# Fitting a nanobody to an acidic strand and a hydrophobic patch

This site asks a binder to deal with charged and oily surfaces side by side: a strand lined with aspartates runs next to aromatic and aliphatic side chains. The target is a dinitrogenase iron-molybdenum cofactor biosynthesis domain-containing protein from Bacteroidales, and the binder is a nanobody. Every structure and binding effect described here is computed, not measured.

Target sequence: MYRIAIASSNGENVDLHFAQAASFLIYEITKDGVDFIDDRPVVLPEKEHVHNEENMDAVIELLNDCVAVFVLKIGMRSSRQLYARGLKSFEVSYPLHHIFRTLVDNLQRGKIKVL

Starting nanobody: QVQLVESGGGLVQAGGSLRLSCAVSGRIFRGSSIGWFRQAPGKEREFVAGIIWPFNTTYVADSAKGRFTISRDNAKNSVYLQMDSLKPEDTALYYCAAGRRVYDDDVVKAENYDYWGQGTQVTVSS

A model of the two together, with the target as the first chain:
Amino acid sequence: MYRIAIASSNGENVDLHFAQAASFLIYEITKDGVDFIDDRPVVLPEKEHVHNEENMDAVIELLNDCVAVFVLKIGMRSSRQLYARGLKSFEVSYPLHHIFRTLVDNLQRGKIKVL
Amino acid sequence: QVQLVESGGGLVQAGGSLRLSCAVSGRIFRGSSIGWFRQAPGKEREFVAGIIWPFNTTYVADSAKGRFTISRDNAKNSVYLQMDSLKPEDTALYYCAAGRRVYDDDVVKAENYDYWGQGTQVTVSS
Repeated sequence: MYRIAIASSNGENVDLHFAQAASFLIYEITKDGVDFIDDRPVVLPEKEHVHNEENMDAVIELLNDCVAVFVLKIGMRSSRQLYARGLKSFEVSYPLHHIFRTLVDNLQRGKIKVL
Repeated sequence: QVQLVESGGGLVQAGGSLRLSCAVSGRIFRGSSIGWFRQAPGKEREFVAGIIWPFNTTYVADSAKGRFTISRDNAKNSVYLQMDSLKPEDTALYYCAAGRRVYDDDVVKAENYDYWGQGTQVTVSS
């Protein structure tokens, strides 16, 4: 089993850019299905001259129990920073239930990695 | 604390209508599946209607199909059960429940619900 983060405004579709997500929905994927864990708000200390490194550390810590994040769009630099910390990013526009069906089916087939 | 609060119950004549409301704590509302169950005296608790979130799919028990409609109001963190063409057999204590399982049709099973309201009484007179 593993956890994923979803950038969604309505809990139905992946519809948010990574940098614009005010919170992430956290789900646990098992071979038996999907459980909702939490809705985790992003708290960003904005500073005029701080590069995005501080913001990325906060998001990485927020998602430290996740293996993947699903977003509508993410910049290449942000994606690389997440990947360096073991968090894969996926750009999708699917409904959440399509993502869930795919991930559960993969686990049932013995594929333990996300996608 | 997660809380679910039902309202809208009451006494109504057969053929009448009622709308039940379930206010859900905002922390879990957006990601949880919500179900309505009912229990009449001397009977087992039974599923009435539910929303499988995020599938946005509704289920309505056969005994209520065509008469009851379930819906969500995201602005008010609420779920509604519109009950039309009420029958004396619908007399029961109606419970709202929220569950973390958000994958398949297990929404009809009470054991998949982690949080329960205290219930609102619906009484349908003939």

Residues are numbered sequentially along each chain, not by an antibody scheme. Each round makes its swaps on the running best, initially the starting nanobody.

## Round 1: R101Q/Y103S

In the binder's CDR3 loop, Arg101 forms a salt bridge with target Asp35, and Tyr103 lies against target Gly33, Val34, Phe100, Arg101 and Val104. What does R101Q/Y103S do?

Prediction: The pair is predicted to weaken binding greatly, and no reliable pose emerges. Losing the charge, the ring or both probably explains it.

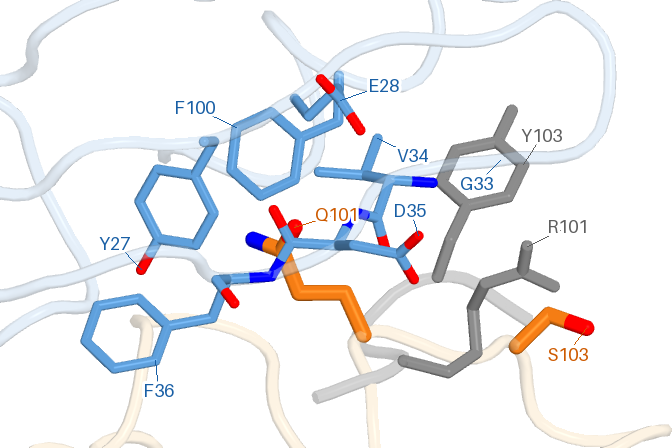
R101Q/Y103S is overlaid on the earlier pose, with old side chains gray, new ones orange and target residues, including Val34, Asp35 and Phe100, blue. Throughout, dashed lines are the polar contacts of just the one model drawn; the text follows the consensus of the predictions, so the two can differ.

## Round 2: R101L/Y103L

Can R101L/Y103L put leucine in place of the same salt-bridging arginine and packed tyrosine?

Prediction: The swaps are predicted to be severely damaging, leaving the binder's placement uncertain. Hydrophobicity alone seems insufficient for this pair of positions, since leucine offers neither a charge nor a flat ring.

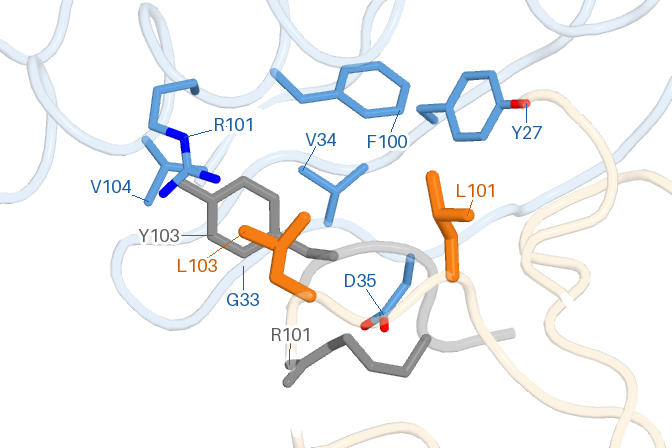
R101L/Y103L is overlaid on the earlier pose near target Asp35, Phe100 and Val104.

## Round 3: S32D/R100P

Binder Ser32 grazes target Phe36, and binder Arg100 hydrogen-bonds with that residue, backbone to backbone. How does S32D/R100P fare?

Prediction: Binding is predicted to weaken sharply, with no dependable pose. Proline lacks an amide hydrogen and may disrupt the backbone pairing, while aspartate may be repelled by the acidic strand.

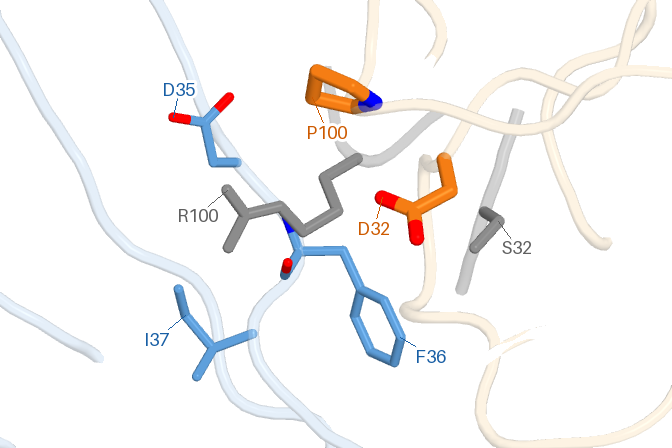
S32D/R100P is overlaid on the earlier pose beside target Asp35, Phe36 and Ile37.

## Round 4: S32A/W53A

Binder Trp53, in CDR2, rests on target Gly11 and Glu12 and hydrogen-bonds to the Gly11 backbone. Binder Ser32 skims target Phe36. What follows from S32A/W53A?

Prediction: The pair is predicted to be advantageous and joins the running best. Both alanines only brush the same neighbors. Elsewhere, binder Arg100 gains hydrogen bonds to the backbone of target Phe36 and Ile37, as does binder Arg101 to that of target Asp32. Removing bulk may let CDR3 settle closer, though neither swap can be credited alone.

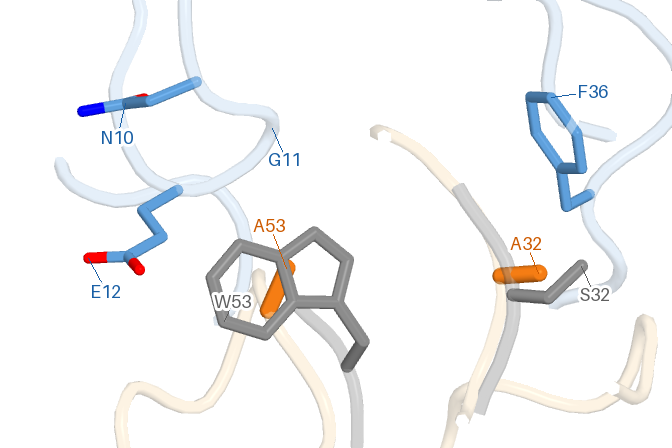
S32A/W53A is shown with target Gly11, Glu12 and Phe36.

## Round 5: R100K/Y103F

Binder Arg100 now bonds to the backbone of target Phe36 and Ile37, while binder Tyr103 covers the patch around target Val34 and Phe100. What is the effect of R100K/Y103F?

Prediction: It is predicted to weaken binding. The lysine keeps the backbone pairing but loses arginine's additional hydrogen bonds. The phenylalanine stays on the patch, trading target Gly33 for His97. Either the missing guanidinium group or the missing hydroxyl could be responsible.

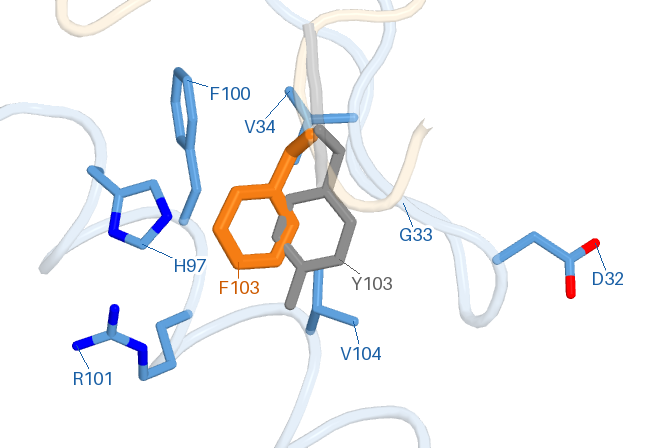
Y103F is shown among target Val34, His97, Phe100 and Val104.

## Round 6: G31D/V102F

Binder Gly31 lightly touches target Tyr27 and Phe36. Binder Val102 sits against target Tyr27 and Val34, pairing backbones with the latter. Where does G31D/V102F lead?

Prediction: The change is predicted to be highly damaging, and the model finds no convincing pose. Phenylalanine may crowd the paired backbones, and aspartate may fit poorly where glycine needs no room.

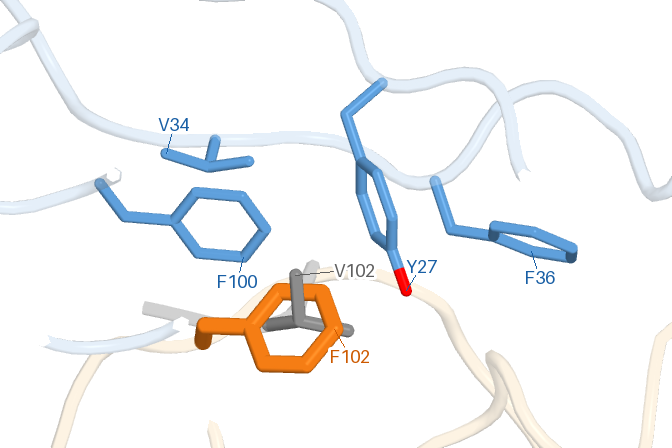
V102F is overlaid on the earlier pose near target Tyr27, Val34 and Phe100.

## Round 7: I28L/N112E

Binder Ile28 leans on target Phe36, whereas binder Asn112 has no lasting contact with the target. What comes of I28L/N112E?

Prediction: These swaps are predicted to strengthen binding and are carried forward. The leucine only grazes target Phe36, and the glutamate finds no steady partner. Binder Arg100 now packs against Phe36 but gives up its added hydrogen bonds, and binder Arg27 loses contact with target Pro41. These contacts do not readily explain the gain.

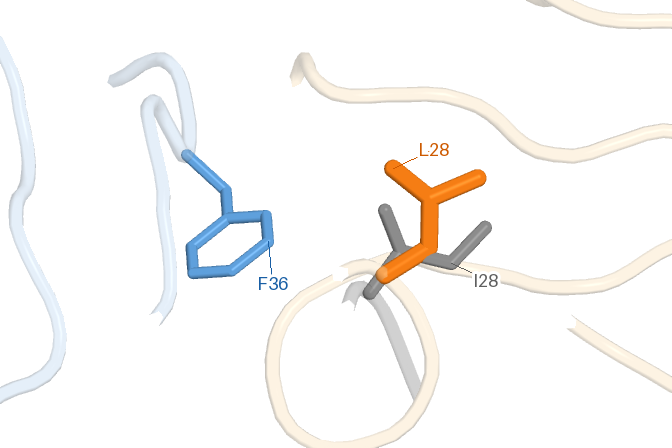
I28L is shown beside target Phe36.

## Round 8: L28A/R100S

Target Phe36 meets binder Leu28 lightly, and binder Arg100 through both packing and backbone pairing. How does the design respond to L28A/R100S?

Prediction: Much weaker binding is predicted, without a trustworthy pose. Serine can still form backbone bonds in principle, so the loss may reflect reduced side-chain cover over Phe36 or the missing positive charge.

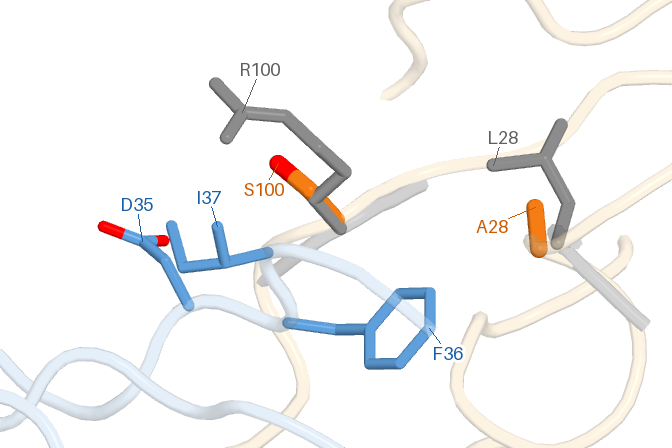
L28A/R100S is shown with target Asp35, Phe36 and Ile37.

## Round 9: L28A/R30W

Binder Arg30, in CDR1, forms a salt bridge with target Asp39, lies on target Leu25, and hydrogen-bonds to target Ser23 and the backbone of Ser8 and Ser9. With binder Leu28 skimming target Phe36, what does L28A/R30W bring?

Prediction: The pair is predicted to be very damaging, and no pose is convincing. Tryptophan probably cannot reproduce arginine's polar network, although L28A may contribute.

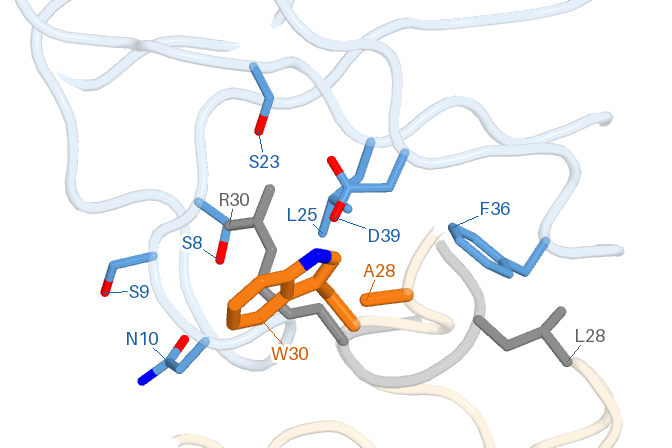
L28A/R30W is overlaid on the earlier pose near target Ser23, Leu25, Phe36 and Asp39.

## Round 10: R27N/A32K

Binder Arg27 pairs its charge with target Asp38, and binder Ala32 just reaches target Phe36. What happens with R27N/A32K?

Prediction: Binding is predicted to weaken markedly, and the docking is uncertain. Net charge is unchanged, which suggests that the location of the charge matters, or that lysine is too large for its position.

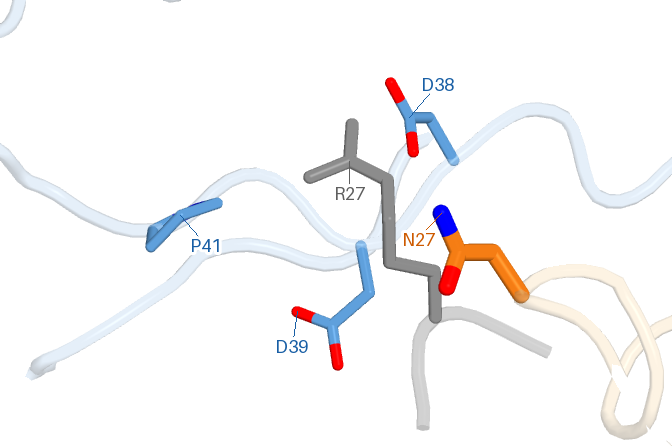
R27N is shown with target Asp38, Asp39 and Pro41.

## Round 11: R27Y/R101K

Binder Arg27 and Arg101 form salt bridges with target Asp38 and Asp35, respectively. How does R27Y/R101K compare?

Prediction: It is predicted to be strongly damaging. The tyrosine lies against target Phe36 and Asp38, while the lysine hardly reaches target Val34 and Asp35. Binder Arg30 also loses its bond to target Ser9, and binder Pro54 its contact with target His97. The lost salt bridges are the likely cause: even lysine, though positive, does not reproduce arginine's pairing here.

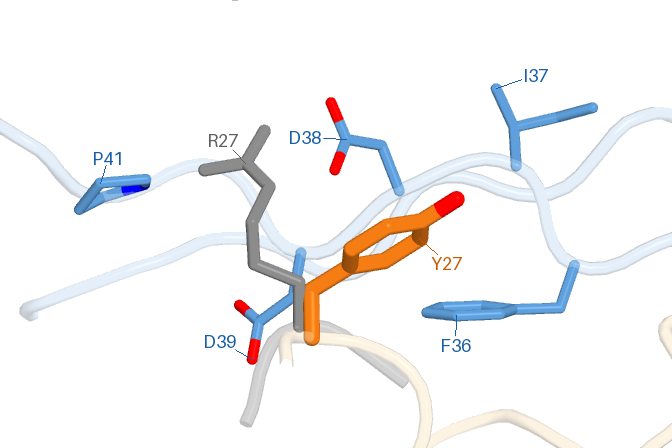
R27Y is shown beside target Phe36 and Asp38.

## Round 12: G31S/N56I

Binder Asn56 rests against target Glu12 and hydrogen-bonds to it, while binder Gly31 brushes target Tyr27 and Phe36. What does G31S/N56I change?

Prediction: The swaps are predicted to weaken binding substantially, with no reliable placement. Isoleucine's side chain cannot hydrogen-bond to glutamate, and the binder may also need glycine's small size or flexibility at position 31.

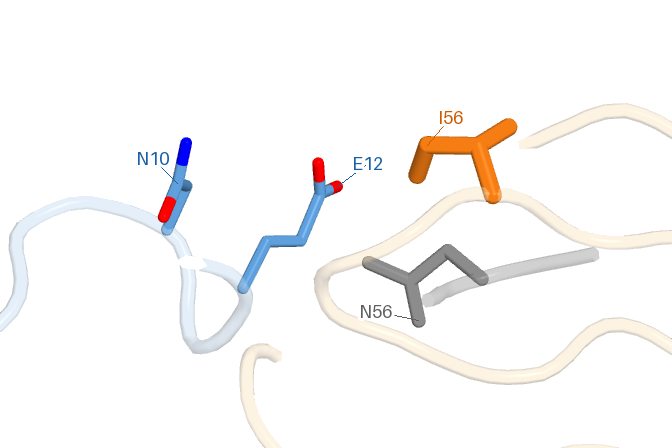
N56I is overlaid on the earlier pose near target Asn10 and Glu12.

## Round 13: R30A/R100A

Binder Arg30 holds the polar network around target Ser23 and Asp39, and binder Arg100 lies along target Phe36. What results from R30A/R100A?

Prediction: The double trim is predicted to be severely damaging and yields no credible pose. It probably removes both packing and attraction to the acidic surface, though each swap's share is unknown.

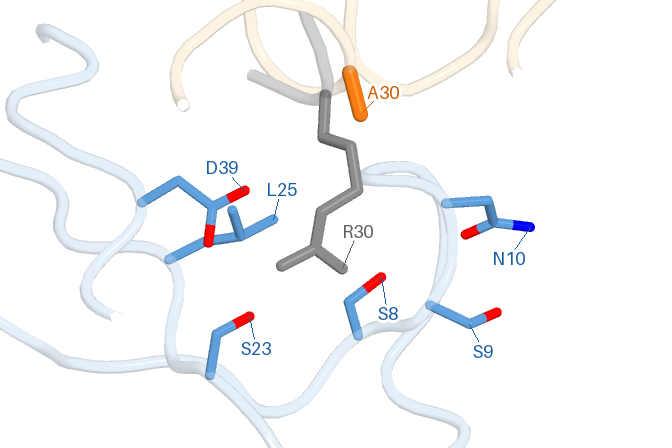
R30A is overlaid on the earlier pose near target Ser23, Leu25 and Asp39.

## Round 14: R30Y/R100L

What if R30Y/R100L replaces those same arginines, facing target Asp39 and Phe36, with larger neutral residues?

Prediction: This too is predicted to weaken binding greatly, and the pose is unresolved. Bulk apparently cannot stand in for arginine's charge and hydrogen bonding at one or both positions.

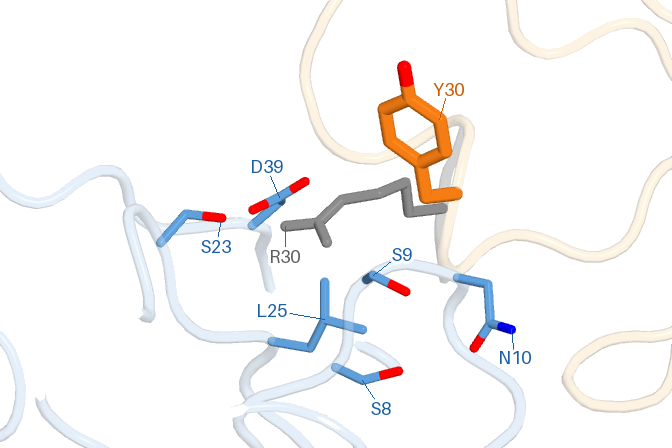
R30Y is overlaid on the earlier pose beside target Ser8, Ser9, Ser23 and Asp39.

## Round 15: A53W/P54A

Binder Ala53 now makes no steady contact, while binder Pro54 nestles against target Leu96, His97 and Phe100. How does A53W/P54A turn out?

Prediction: The combination is predicted to be highly damaging. The tryptophan bonds to the backbone of target Asn10, but the new alanine keeps only target Leu96. Binder Arg30 loses its bond to target Ser8 and its packing with Leu25, and binder Asn56 loses its bond to target Glu12. Thinner helix contact, displacement by tryptophan or both may be to blame.

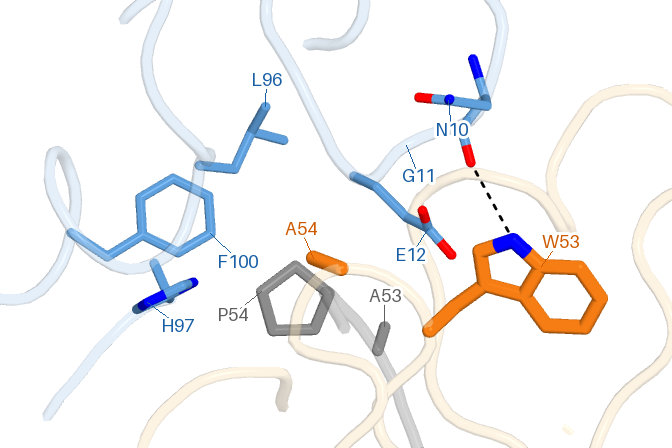
A53W/P54A is shown with target Asn10, Leu96, His97 and Phe100.

## Round 16: G26R/R101N

Binder Gly26 just meets target Asp39, and binder Arg101 bridges to target Asp35. What is expected of G26R/R101N?

Prediction: Far weaker binding is predicted, with no dependable pose. An arginine added in CDR1 seemingly cannot make up for the CDR3 salt bridge, or else disturbs its own loop.

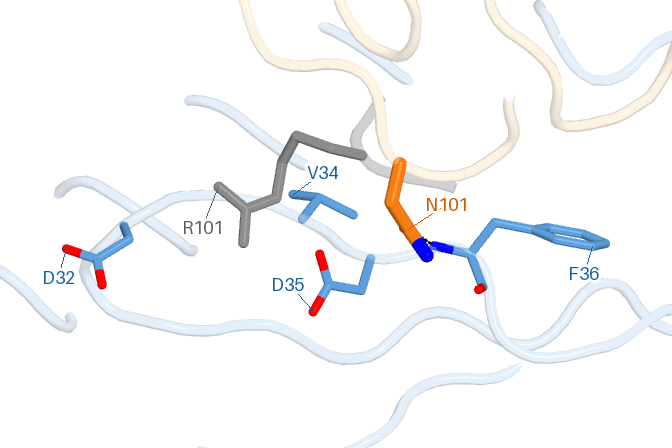
R101N is shown near target Asp32, Val34 and Asp35.

## Round 17: G31D/F55L

Binder Phe55 lies against target His97, and binder Gly31 skirts target Tyr27 and Phe36. What does G31D/F55L do?

Prediction: The pair is predicted to be very damaging, leaving no convincing complex. Leucine may cover histidine less well than a ring does. Every variant replacing binder Gly31 fares badly, but each also carries another swap.

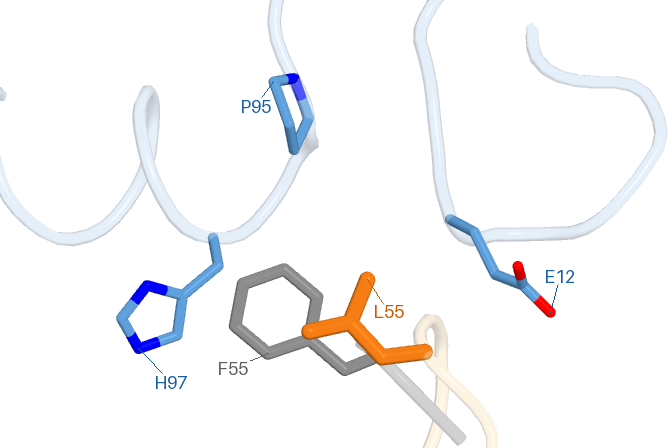
F55L is overlaid on the earlier pose near target Glu12, Pro95 and His97.

## What does this target want from a binder?

The overall best design comes from round 7 and carries I28L/S32A/W53A/N112E. Together these swaps are predicted to strengthen binding greatly over the start, and the interface is modelled with confidence.

Final nanobody: QVQLVESGGGLVQAGGSLRLSCAVSGRLFRGASIGWFRQAPGKEREFVAGIIAPFNTTYVADSAKGRFTISRDNAKNSVYLQMDSLKPEDTALYYCAAGRRVYDDDVVKAEEYDYWGQGTQVTVSS

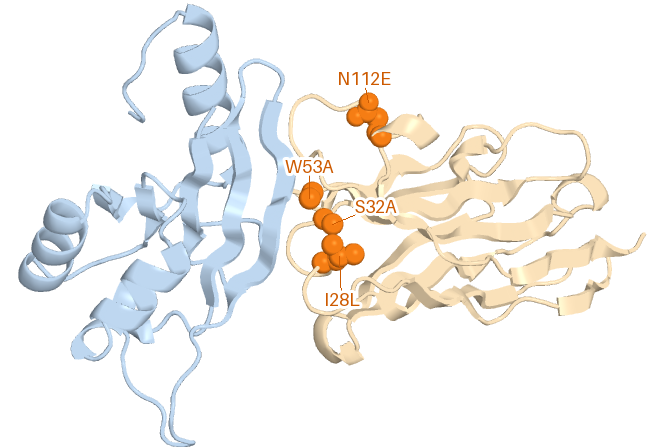
The final complex shows the target in pale blue and the binder in pale orange, with I28L/S32A/W53A/N112E as orange spheres.

The predictions favor arginines facing the acidic strand: binder Arg27, Arg30 and Arg101 meet target Asp38, Asp39 and Asp35, respectively, with Arg30 also bonding to nearby target serines. Binder Arg100 and Val102 pair backbones with target Phe36 and Val34, where a long positive side chain and a compact hydrophobic one are favored.

Against the target's helix, the predictions favor rings, namely binder Pro54, Phe55 and Tyr103. They also favor a hydrogen-bond donor, binder Asn56, beside target Glu12, and small residues at binder positions 31, 32 and 53.

They argue against replacing the interface arginines, shrinking the rings, enlarging binder Val102 or putting charge at binder positions 31 and 32. Because the swaps all come in pairs, each single-position preference remains an inference.